# Designing a nanobody against a pyrin domain-containing protein

The target is a pyrin domain-containing protein from Metatheria.

Target sequence: KSKTPVAMDQHLTSSLDELVEHELRKFKRKLYHIALKKCYKPIPWGKLEPAHCDDLAQMLVKYYGEKYALEVTLKVLKAIHQQDVADMLLKKIQQGESGLGLSLSP

Starting nanobody, numbered sequentially along the chain: QVQLQESGGGLVQAGGSLRLSCAASGSTVSGNRVTWYRQAPGKQREWVATMERRGSLYYASSVEGRFTLSRDNAKNTVYLQMNSLKPEDTAVYYCNLRAGGNQYWGQGTQVTVSS

The two are predicted to dock like this:
Amino acid sequence: KSKTPVAMDQHLTSSLDELVEHELRKFKRKLYHIALKKCYKPIPWGKLEPAHCDDLAQMLVKYYGEKYALEVTLKVLKAIHQQDVADMLLKKIQQGESGLGLSLSP
Amino acid sequence: QVQLQESGGGLVQAGGSLRLSCAASGSTVSGNRVTWYRQAPGKQREWVATMERRGSLYYASSVEGRFTLSRDNAKNTVYLQMNSLKPEDTAVYYCNLRAGGNQYWGQGTQVTVSS
């Protein structure tokens, strides 16, 4: 079977699922206000606010592509003091997804 | 008040097995992330294994295939079964529970693997 890359949204979903409700609200608020590279636009608040973790992960990948979605997710998690969730996300990607071609250096 | 008690550590010969327990009170292990870390003398604390809130299991590459996480909800306890132990596994093992937006730590249990 040709390997479809393990969808980055699945990794993102499992990590975002670790956030309880108020933490997920902080994530969405911070994501909406975070500085992005000039070629990217923020996800509209009307889409972010009601999103469940799987929809949120899918939107991150849709708007930013897999590599930048990961970078933004890590940046937001760090900014809301969820470094343990960010660290685990990196470990999951590094452990099982070495073929993704992503740079995971600090 | 949430409290964690690790147990099951001890001295074991290389190739042997131990089962560590992390018993929680004041919160549940079911539906919450539980992570094992270890710290050898003079080294930084190292991630060992994680049971995520929805039950997914992840292991550090150094222990994968040898260590197994499990949970007994009736006893409110997470276990780390450690097989094929190596001297390099010698460390104090710590349990971490992430519940209600907070992290809680046990005091640790010593594992010593002799050659």

Every structure and outcome here reflects a computed view of the interface, not a laboratory measurement.

Design 1. The binder takes p.Arg33Lys in CDR1 and p.Tyr58Trp in CDR2. Arg33 touches target Glu18 and forms a salt bridge with target Asp84, while Tyr58 rests against target Met88 and Lys92. Under these mutations, the predicted interface becomes much weaker. No reliable binding arrangement emerges, and either change could be responsible.

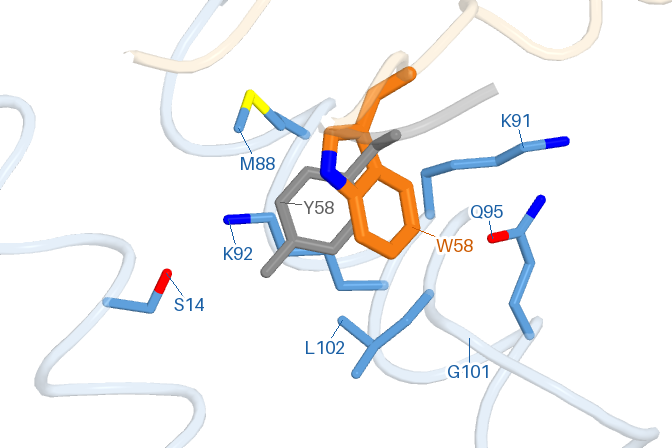
p.Tyr58Trp near target Met88, Lys91 and Lys92, with the old side chain gray, the new one orange and target residues blue. Here and below, any dashes link polar atoms that lie close in one sampled model; the text follows the consensus of the predictions, so the two can differ.

Design 2. The mutation p.Glu52Tyr replaces a CDR2 acid that pairs with target Lys92 but also presses against the like-charged target Glu18. Compared with the incumbent, the predicted outcome is a large loss. The variant has no dependable placement, perhaps because an aromatic ring is too bulky here.

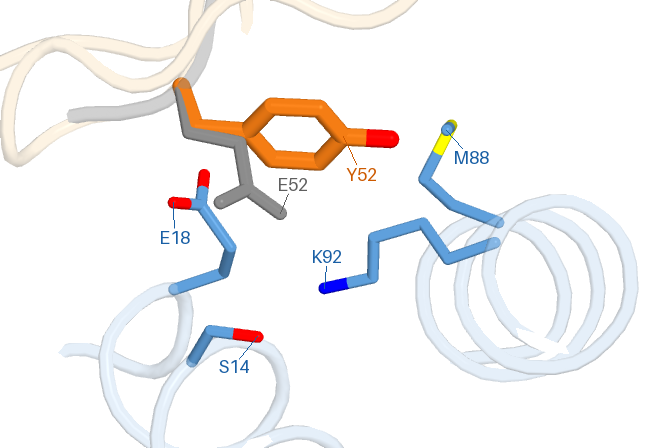
p.Glu52Tyr laid onto the earlier pose, near target Glu18, Met88 and Lys92.

Design 3. Here p.Arg33Lys joins p.Arg53Lys. Arg33 reaches target Glu18 and Asp84; Arg53, in CDR2, hydrogen-bonds to the target backbone at Asp17 and Leu19 and holds target Glu18 through its own backbone. The pair is predicted to make the nanobody bind far worse, and its position becomes uncertain. Lysine keeps the charge, so arginine's broad, hydrogen-bonding tip probably matters at one or both sites.

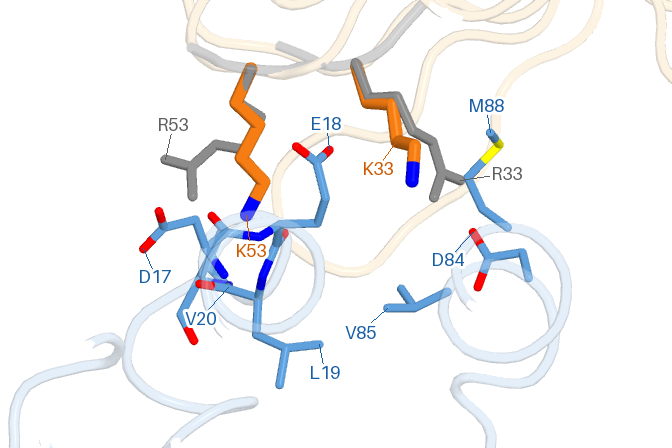
p.Arg33Lys and p.Arg53Lys laid onto the earlier pose, near target Asp17, Glu18 and Asp84.

Design 4. The mutations are p.Ser30Glu, at a CDR1 position with no lasting target contact, and p.Tyr58Phe, beside target Met88 and Lys92. In the prediction, they seem to help binding greatly, and this becomes the incumbent. Glu30 makes no stable contact either, and Phe58 keeps the same neighbors, but the nanobody repositions. Arg33 gains a salt bridge to target Glu18 and a hydrogen bond to target Gln82, and Thr35 bonds to target Asp84. Arg54 releases target Asp17, and Arg98 loses its bridge to target Asp84. Better anchoring through CDR1 may explain the gain, though neither mutation can claim it alone.

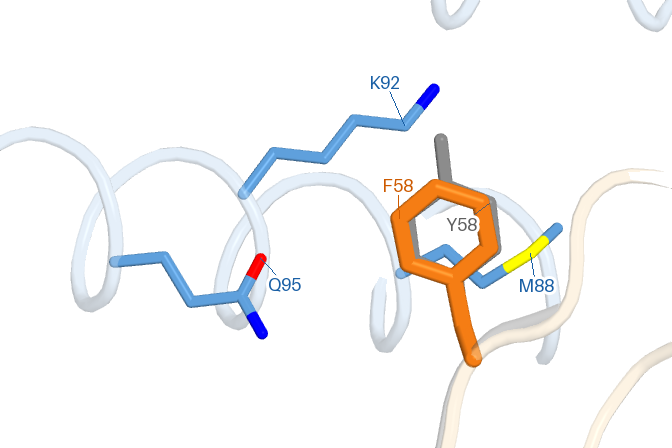
p.Tyr58Phe near target Met88, Lys92 and Gln95, with the old binder laid onto the new pose.

Design 5. Next, p.Ser56Thr adds a methyl group to a CDR2 residue with no consistent target contact. The variant looks like a far worse binder than the incumbent in the model. Thr56 also stays clear of the target, yet the nanobody moves, regaining Arg54's bridge to target Asp17 and losing the newly made Arg33 and Thr35 bonds. Local contacts do not explain the movement.

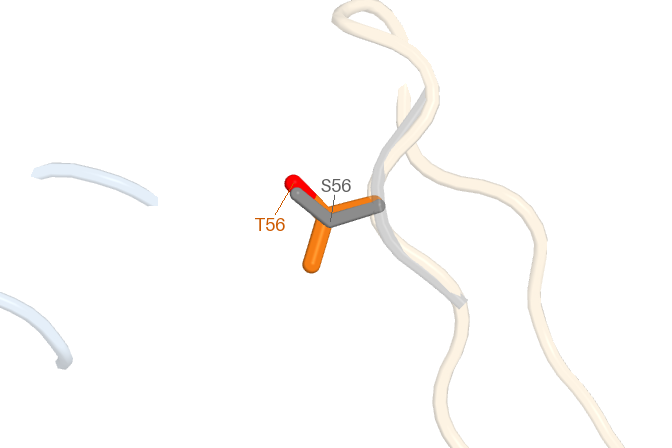
p.Ser56Thr with the old binder laid onto the new pose and no target residue close enough to draw.

Design 6. This design combines p.Arg53Leu and p.Phe58Leu. In the incumbent, Arg53 bonds to the backbone of target Asp17 and Glu18 and lies against target Val20, while Phe58 meets target Met88 and Lys92. The interface is predicted to become much weaker, with no trustworthy docking. Leucine cannot make Arg53's side-chain hydrogen bonds, a plausible cause, though the change at 58 may contribute.

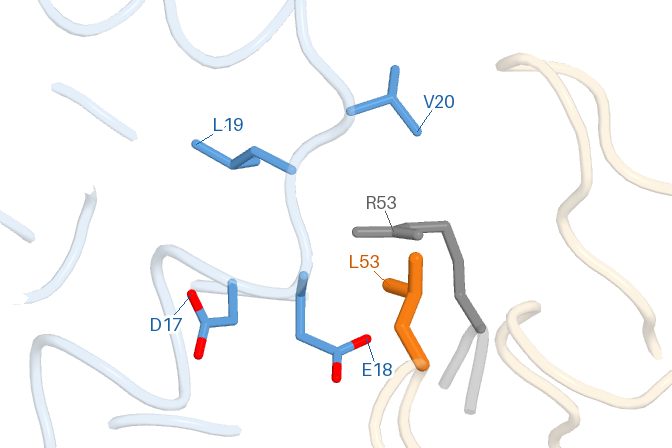
p.Arg53Leu near target Asp17, Glu18, Leu19 and Val20.

Design 7. The binder takes p.Thr35Asn in CDR1, with p.Arg98Pro and p.Gly101Ile in CDR3. Thr35 bonds to target Asp84, Arg98 bonds to the backbone of target His81, and Gly101 grazes target Val20, His22 and Glu23. The computed outcome is a loss against the incumbent. In an adjusted orientation, Pro98 meets target Asp84, Ile101 meets target His81, and Asn35 holds nothing consistently. The new nonpolar contacts apparently do not repay the lost hydrogen bonds.

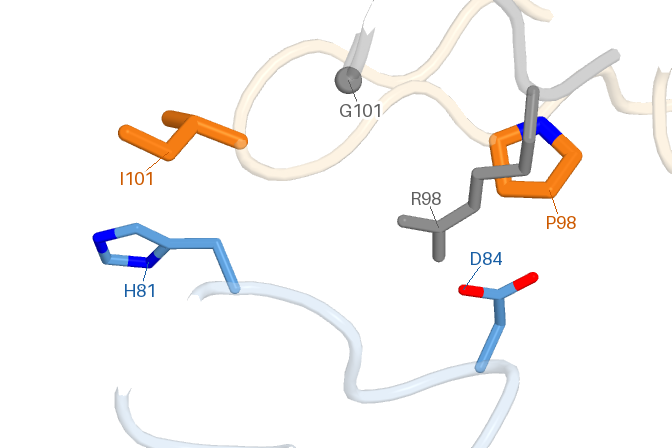
p.Arg98Pro and p.Gly101Ile near target His81 and Asp84, with the old binder laid onto the new pose.

Design 8. On its own, p.Arg98Leu replaces the side chain that bonds to target His81's backbone. It makes the nanobody bind far worse in the prediction, which settles on no clear complex. With target Glu23 and Asp84 nearby, this spot likely wants a long, positive hydrogen-bond donor.

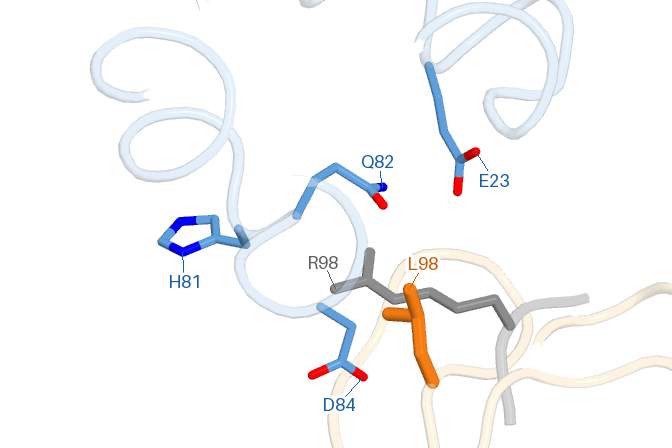
p.Arg98Leu near target Glu23, His81, Gln82 and Asp84.

Design 9. Now p.Glu52His accompanies p.Gln103Ser. Glu52 sits against target Glu18 and Met88 and pairs with target Lys92; Gln103, in CDR3, just brushes target His81. Together they seem to hurt predicted binding badly. His52 hydrogen-bonds to target Glu18 but gives up the salt bridge, and Ser103 has no regular partner. Arg33 and Thr35 fit less closely against target Asp84, and Arg53 loses a bond to target Glu18's backbone. A ring at 52 may unsettle its neighbors, although that mutation is not isolated.

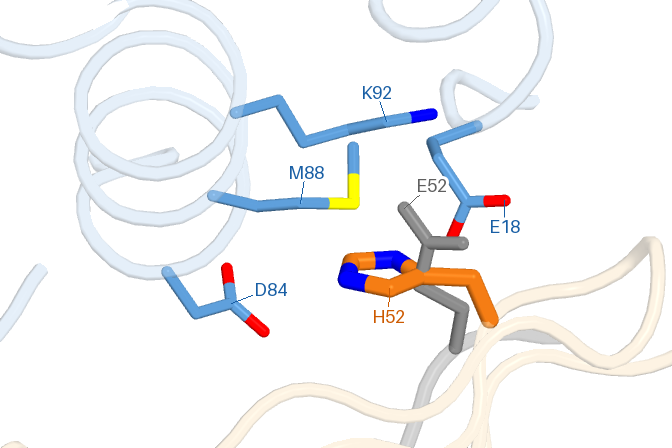
p.Glu52His near target Glu18, Asp84, Met88 and Lys92.

Design 10. This time p.Arg33Lys stands alone, replacing a residue that bridges target Glu18 and Asp84 and bonds to target Gln82. The variant looks like a much worse binder by prediction, with no well-defined placement. Lysine's single amino group probably cannot span partners that arginine's forked tip holds together. This mutation may also be enough to explain designs 1 and 3.

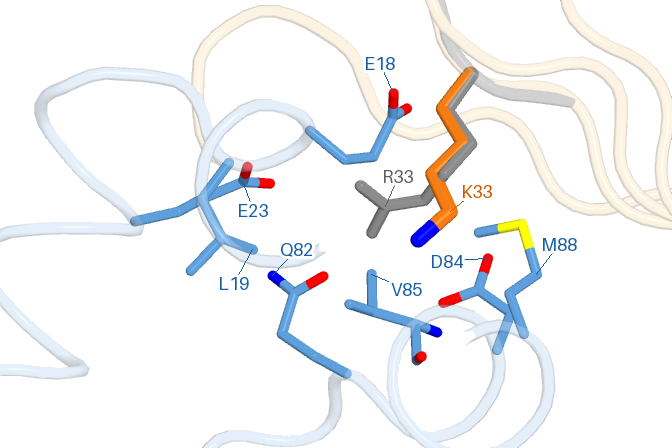
p.Arg33Lys laid onto the earlier pose, near target Glu18, Gln82 and Asp84.

Design 11. The mutations p.Thr50Ala, p.Arg53Tyr and p.Tyr59His all fall in CDR2. Thr50 touches target Met88, Arg53 grips the backbone of target Asp17 and Glu18, and Tyr59's backbone bonds to target Lys91. The modelled interface becomes weaker. Ala50 and His59 preserve their predecessors' contacts, but Tyr53 lies against target Asp17 and Glu18 without arginine's side-chain bonds. That, along with Arg33's lost bridge to target Glu18, may account for the decline.

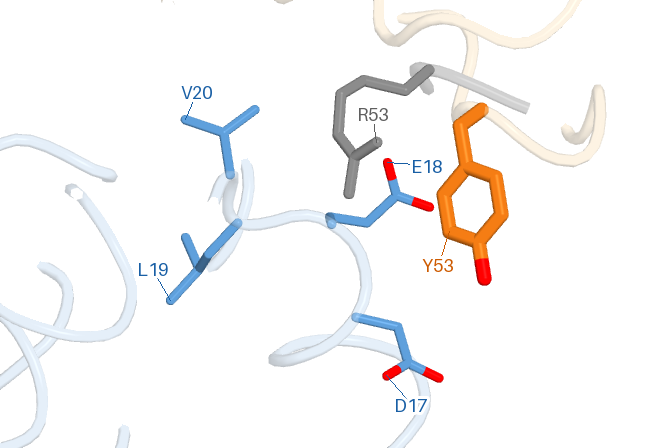
p.Arg53Tyr near target Asp17, Glu18 and Val20.

Design 12. Here p.Arg53Tyr is paired with p.Thr50Ile, again changing the grip on target Asp17 and Glu18 and a contact with target Met88. The predicted outcome is a large loss relative to the incumbent. Ile50 still reaches target Met88, but the nanobody shifts, Tyr53 disengages, and the bonds from Arg33 to target Gln82 and Thr35 to target Asp84 disappear. Extra bulk at 50 may compound the missing arginine.

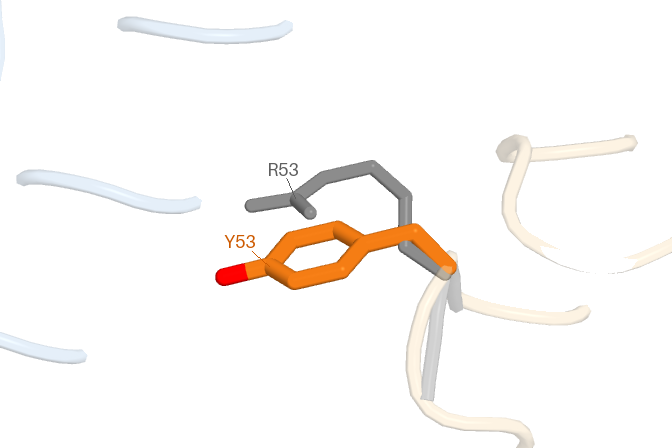
p.Arg53Tyr with the old binder laid onto the new pose and no target residue within drawing range.

Design 13. This design carries p.Arg33Tyr, p.Thr50Ile and p.Arg53Lys. The outgoing residues hold, respectively, target Glu18, Gln82 and Asp84; target Met88; and the target backbone at Asp17 and Glu18. The nanobody is predicted to bind worse. It docks in another way, with Tyr33 against target Asp84 and Met88, Ile50 against target Met88 and Lys92, and Lys53 holding only target Glu18. Surface contact seems a poor substitute for the arginines' polar bonds.

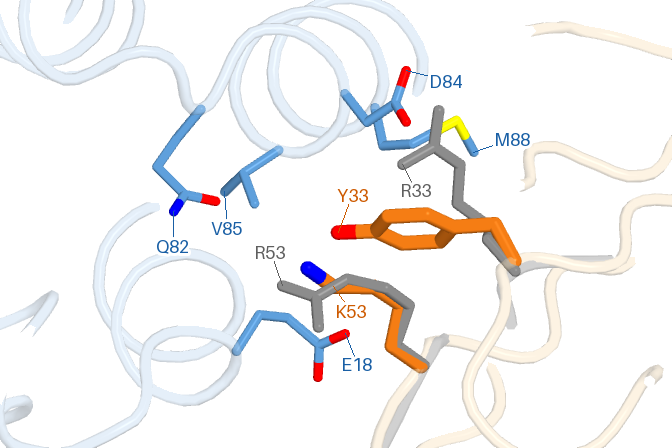
p.Arg33Tyr and p.Arg53Lys near target Glu18, Asp84 and Met88, with the old binder laid onto the new pose.

Design 14. The mutations p.Phe58Gln and p.Arg98Asn replace a ring against target Met88 and Lys92 and a donor to target His81's backbone. They seem to hurt computed binding severely. Gln58 keeps target Met88 and bonds to target Lys92, while Asn98 bonds to target Gln82 and Asp84. However, the nanobody moves and Thr35 loses target Asp84. Asparagine may lack the reach and charge needed at 98, though the two effects cannot be separated.

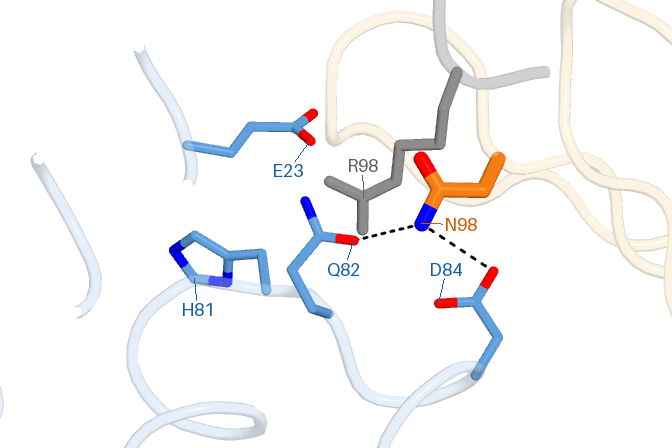
p.Arg98Asn near target Glu23, His81, Gln82 and Asp84.

Design 15. The single mutation p.Arg53Ser shortens the residue that spans target Asp17, Glu18 and Val20. The variant looks like a worse binder in the model. Ser53 keeps the backbone bond to target Glu18 and also bonds to it through its side chain, but reaches neither target Asp17 nor Val20. Arginine's length, and perhaps its charge, evidently suit this acidic stretch better.

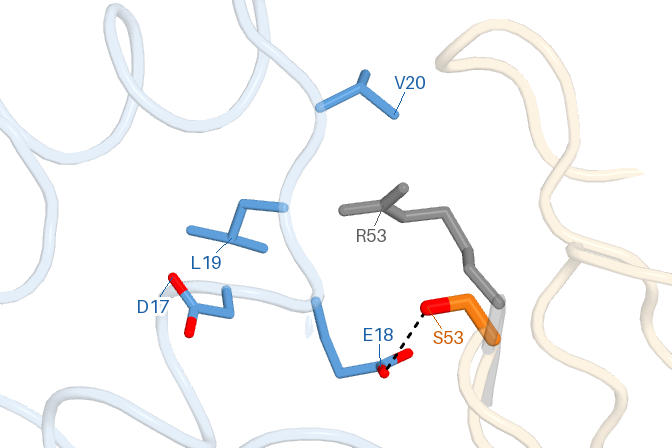
p.Arg53Ser near target Asp17, Glu18 and Val20.

Design 16. With p.Gln103Ala, CDR3 loses a side chain that only skims target His81. The predicted interface becomes stronger, making this the incumbent. Ala103 has no persistent target contact and no other contacts change, so they offer no explanation.

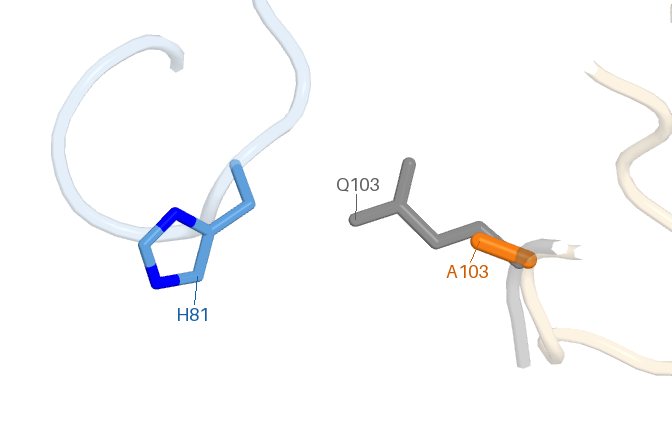
p.Gln103Ala near target His81.

Design 17. The binder takes p.Glu52Thr, p.Phe58Asn and the reversion p.Ala103Gln. Glu52 lies against target Glu18 and Met88 and pairs with target Lys92, Phe58 touches target Met88 and Lys92, and Ala103 is out of steady contact. The predicted outcome is a gain, and this becomes the incumbent. Thr52 keeps target Glu18 and Met88, Asn58 keeps target Met88, and Gln103 again brushes target His81. Both CDR2 positions give up target Lys92. A small, neutral residue at 52 plausibly relieves charge repulsion without the bulk of tyrosine or histidine, but no variant tests it alone.

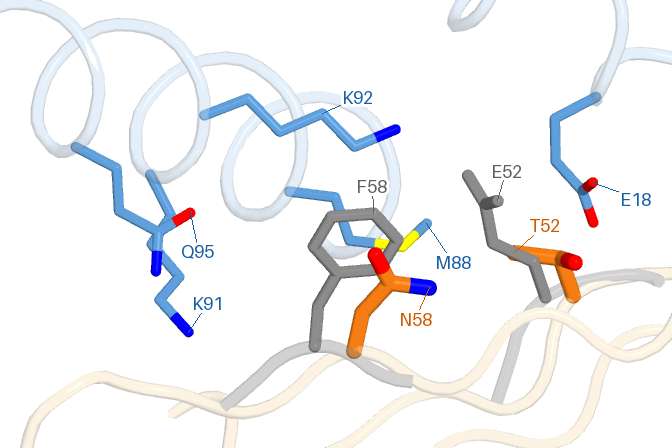
p.Glu52Thr and p.Phe58Asn near target Glu18, Met88 and Lys92.

Design 17 is the best overall, with a confidently modelled interface and far better predicted binding than the start. It carries p.Ser30Glu, p.Glu52Thr and p.Tyr58Asn.

Final sequence: QVQLQESGGGLVQAGGSLRLSCAASGSTVEGNRVTWYRQAPGKQREWVATMTRRGSLNYASSVEGRFTLSRDNAKNTVYLQMNSLKPEDTAVYYCNLRAGGNQYWGQGTQVTVSS

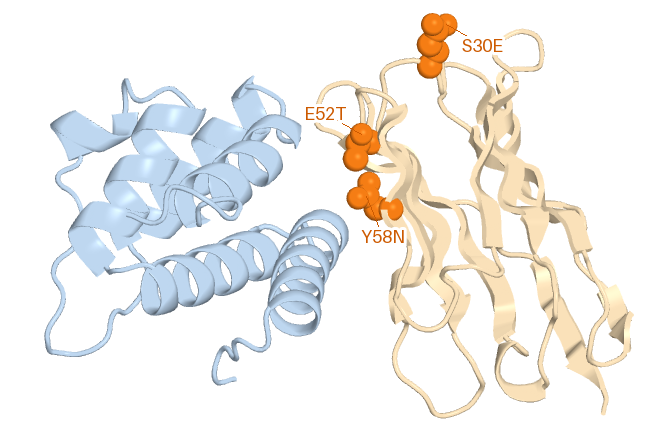
The final complex, with the target pale blue, the binder pale orange and side chains that differ from the start as orange spheres.

The predictions favor a binder that meets this target's acidic surface with arginines. Binder Arg33 joins target Glu18, Gln82 and Asp84. Arg53 holds the target backbone at Asp17 and Glu18, and Arg98 engages target Glu23, Gln82 and the His81 backbone. Every design that replaces one of them fares worse, including lysine alone at 33.

Binder Thr35 and Tyr37 add hydrogen bonds at target Asp84. Target Met88 is covered by binder Trp47, Thr50, Thr52 and Asn58, while binder Tyr59's backbone and Glu64 hold target Lys91. The predictions lean toward a small, neutral side chain at binder position 52 and accept phenylalanine or asparagine at 58, with the salt bridge to target Lys92 apparently dispensable. They discourage rings at 52, replacing the arginines, and assuming that a position outside the interface, such as binder Ser56, is free to change.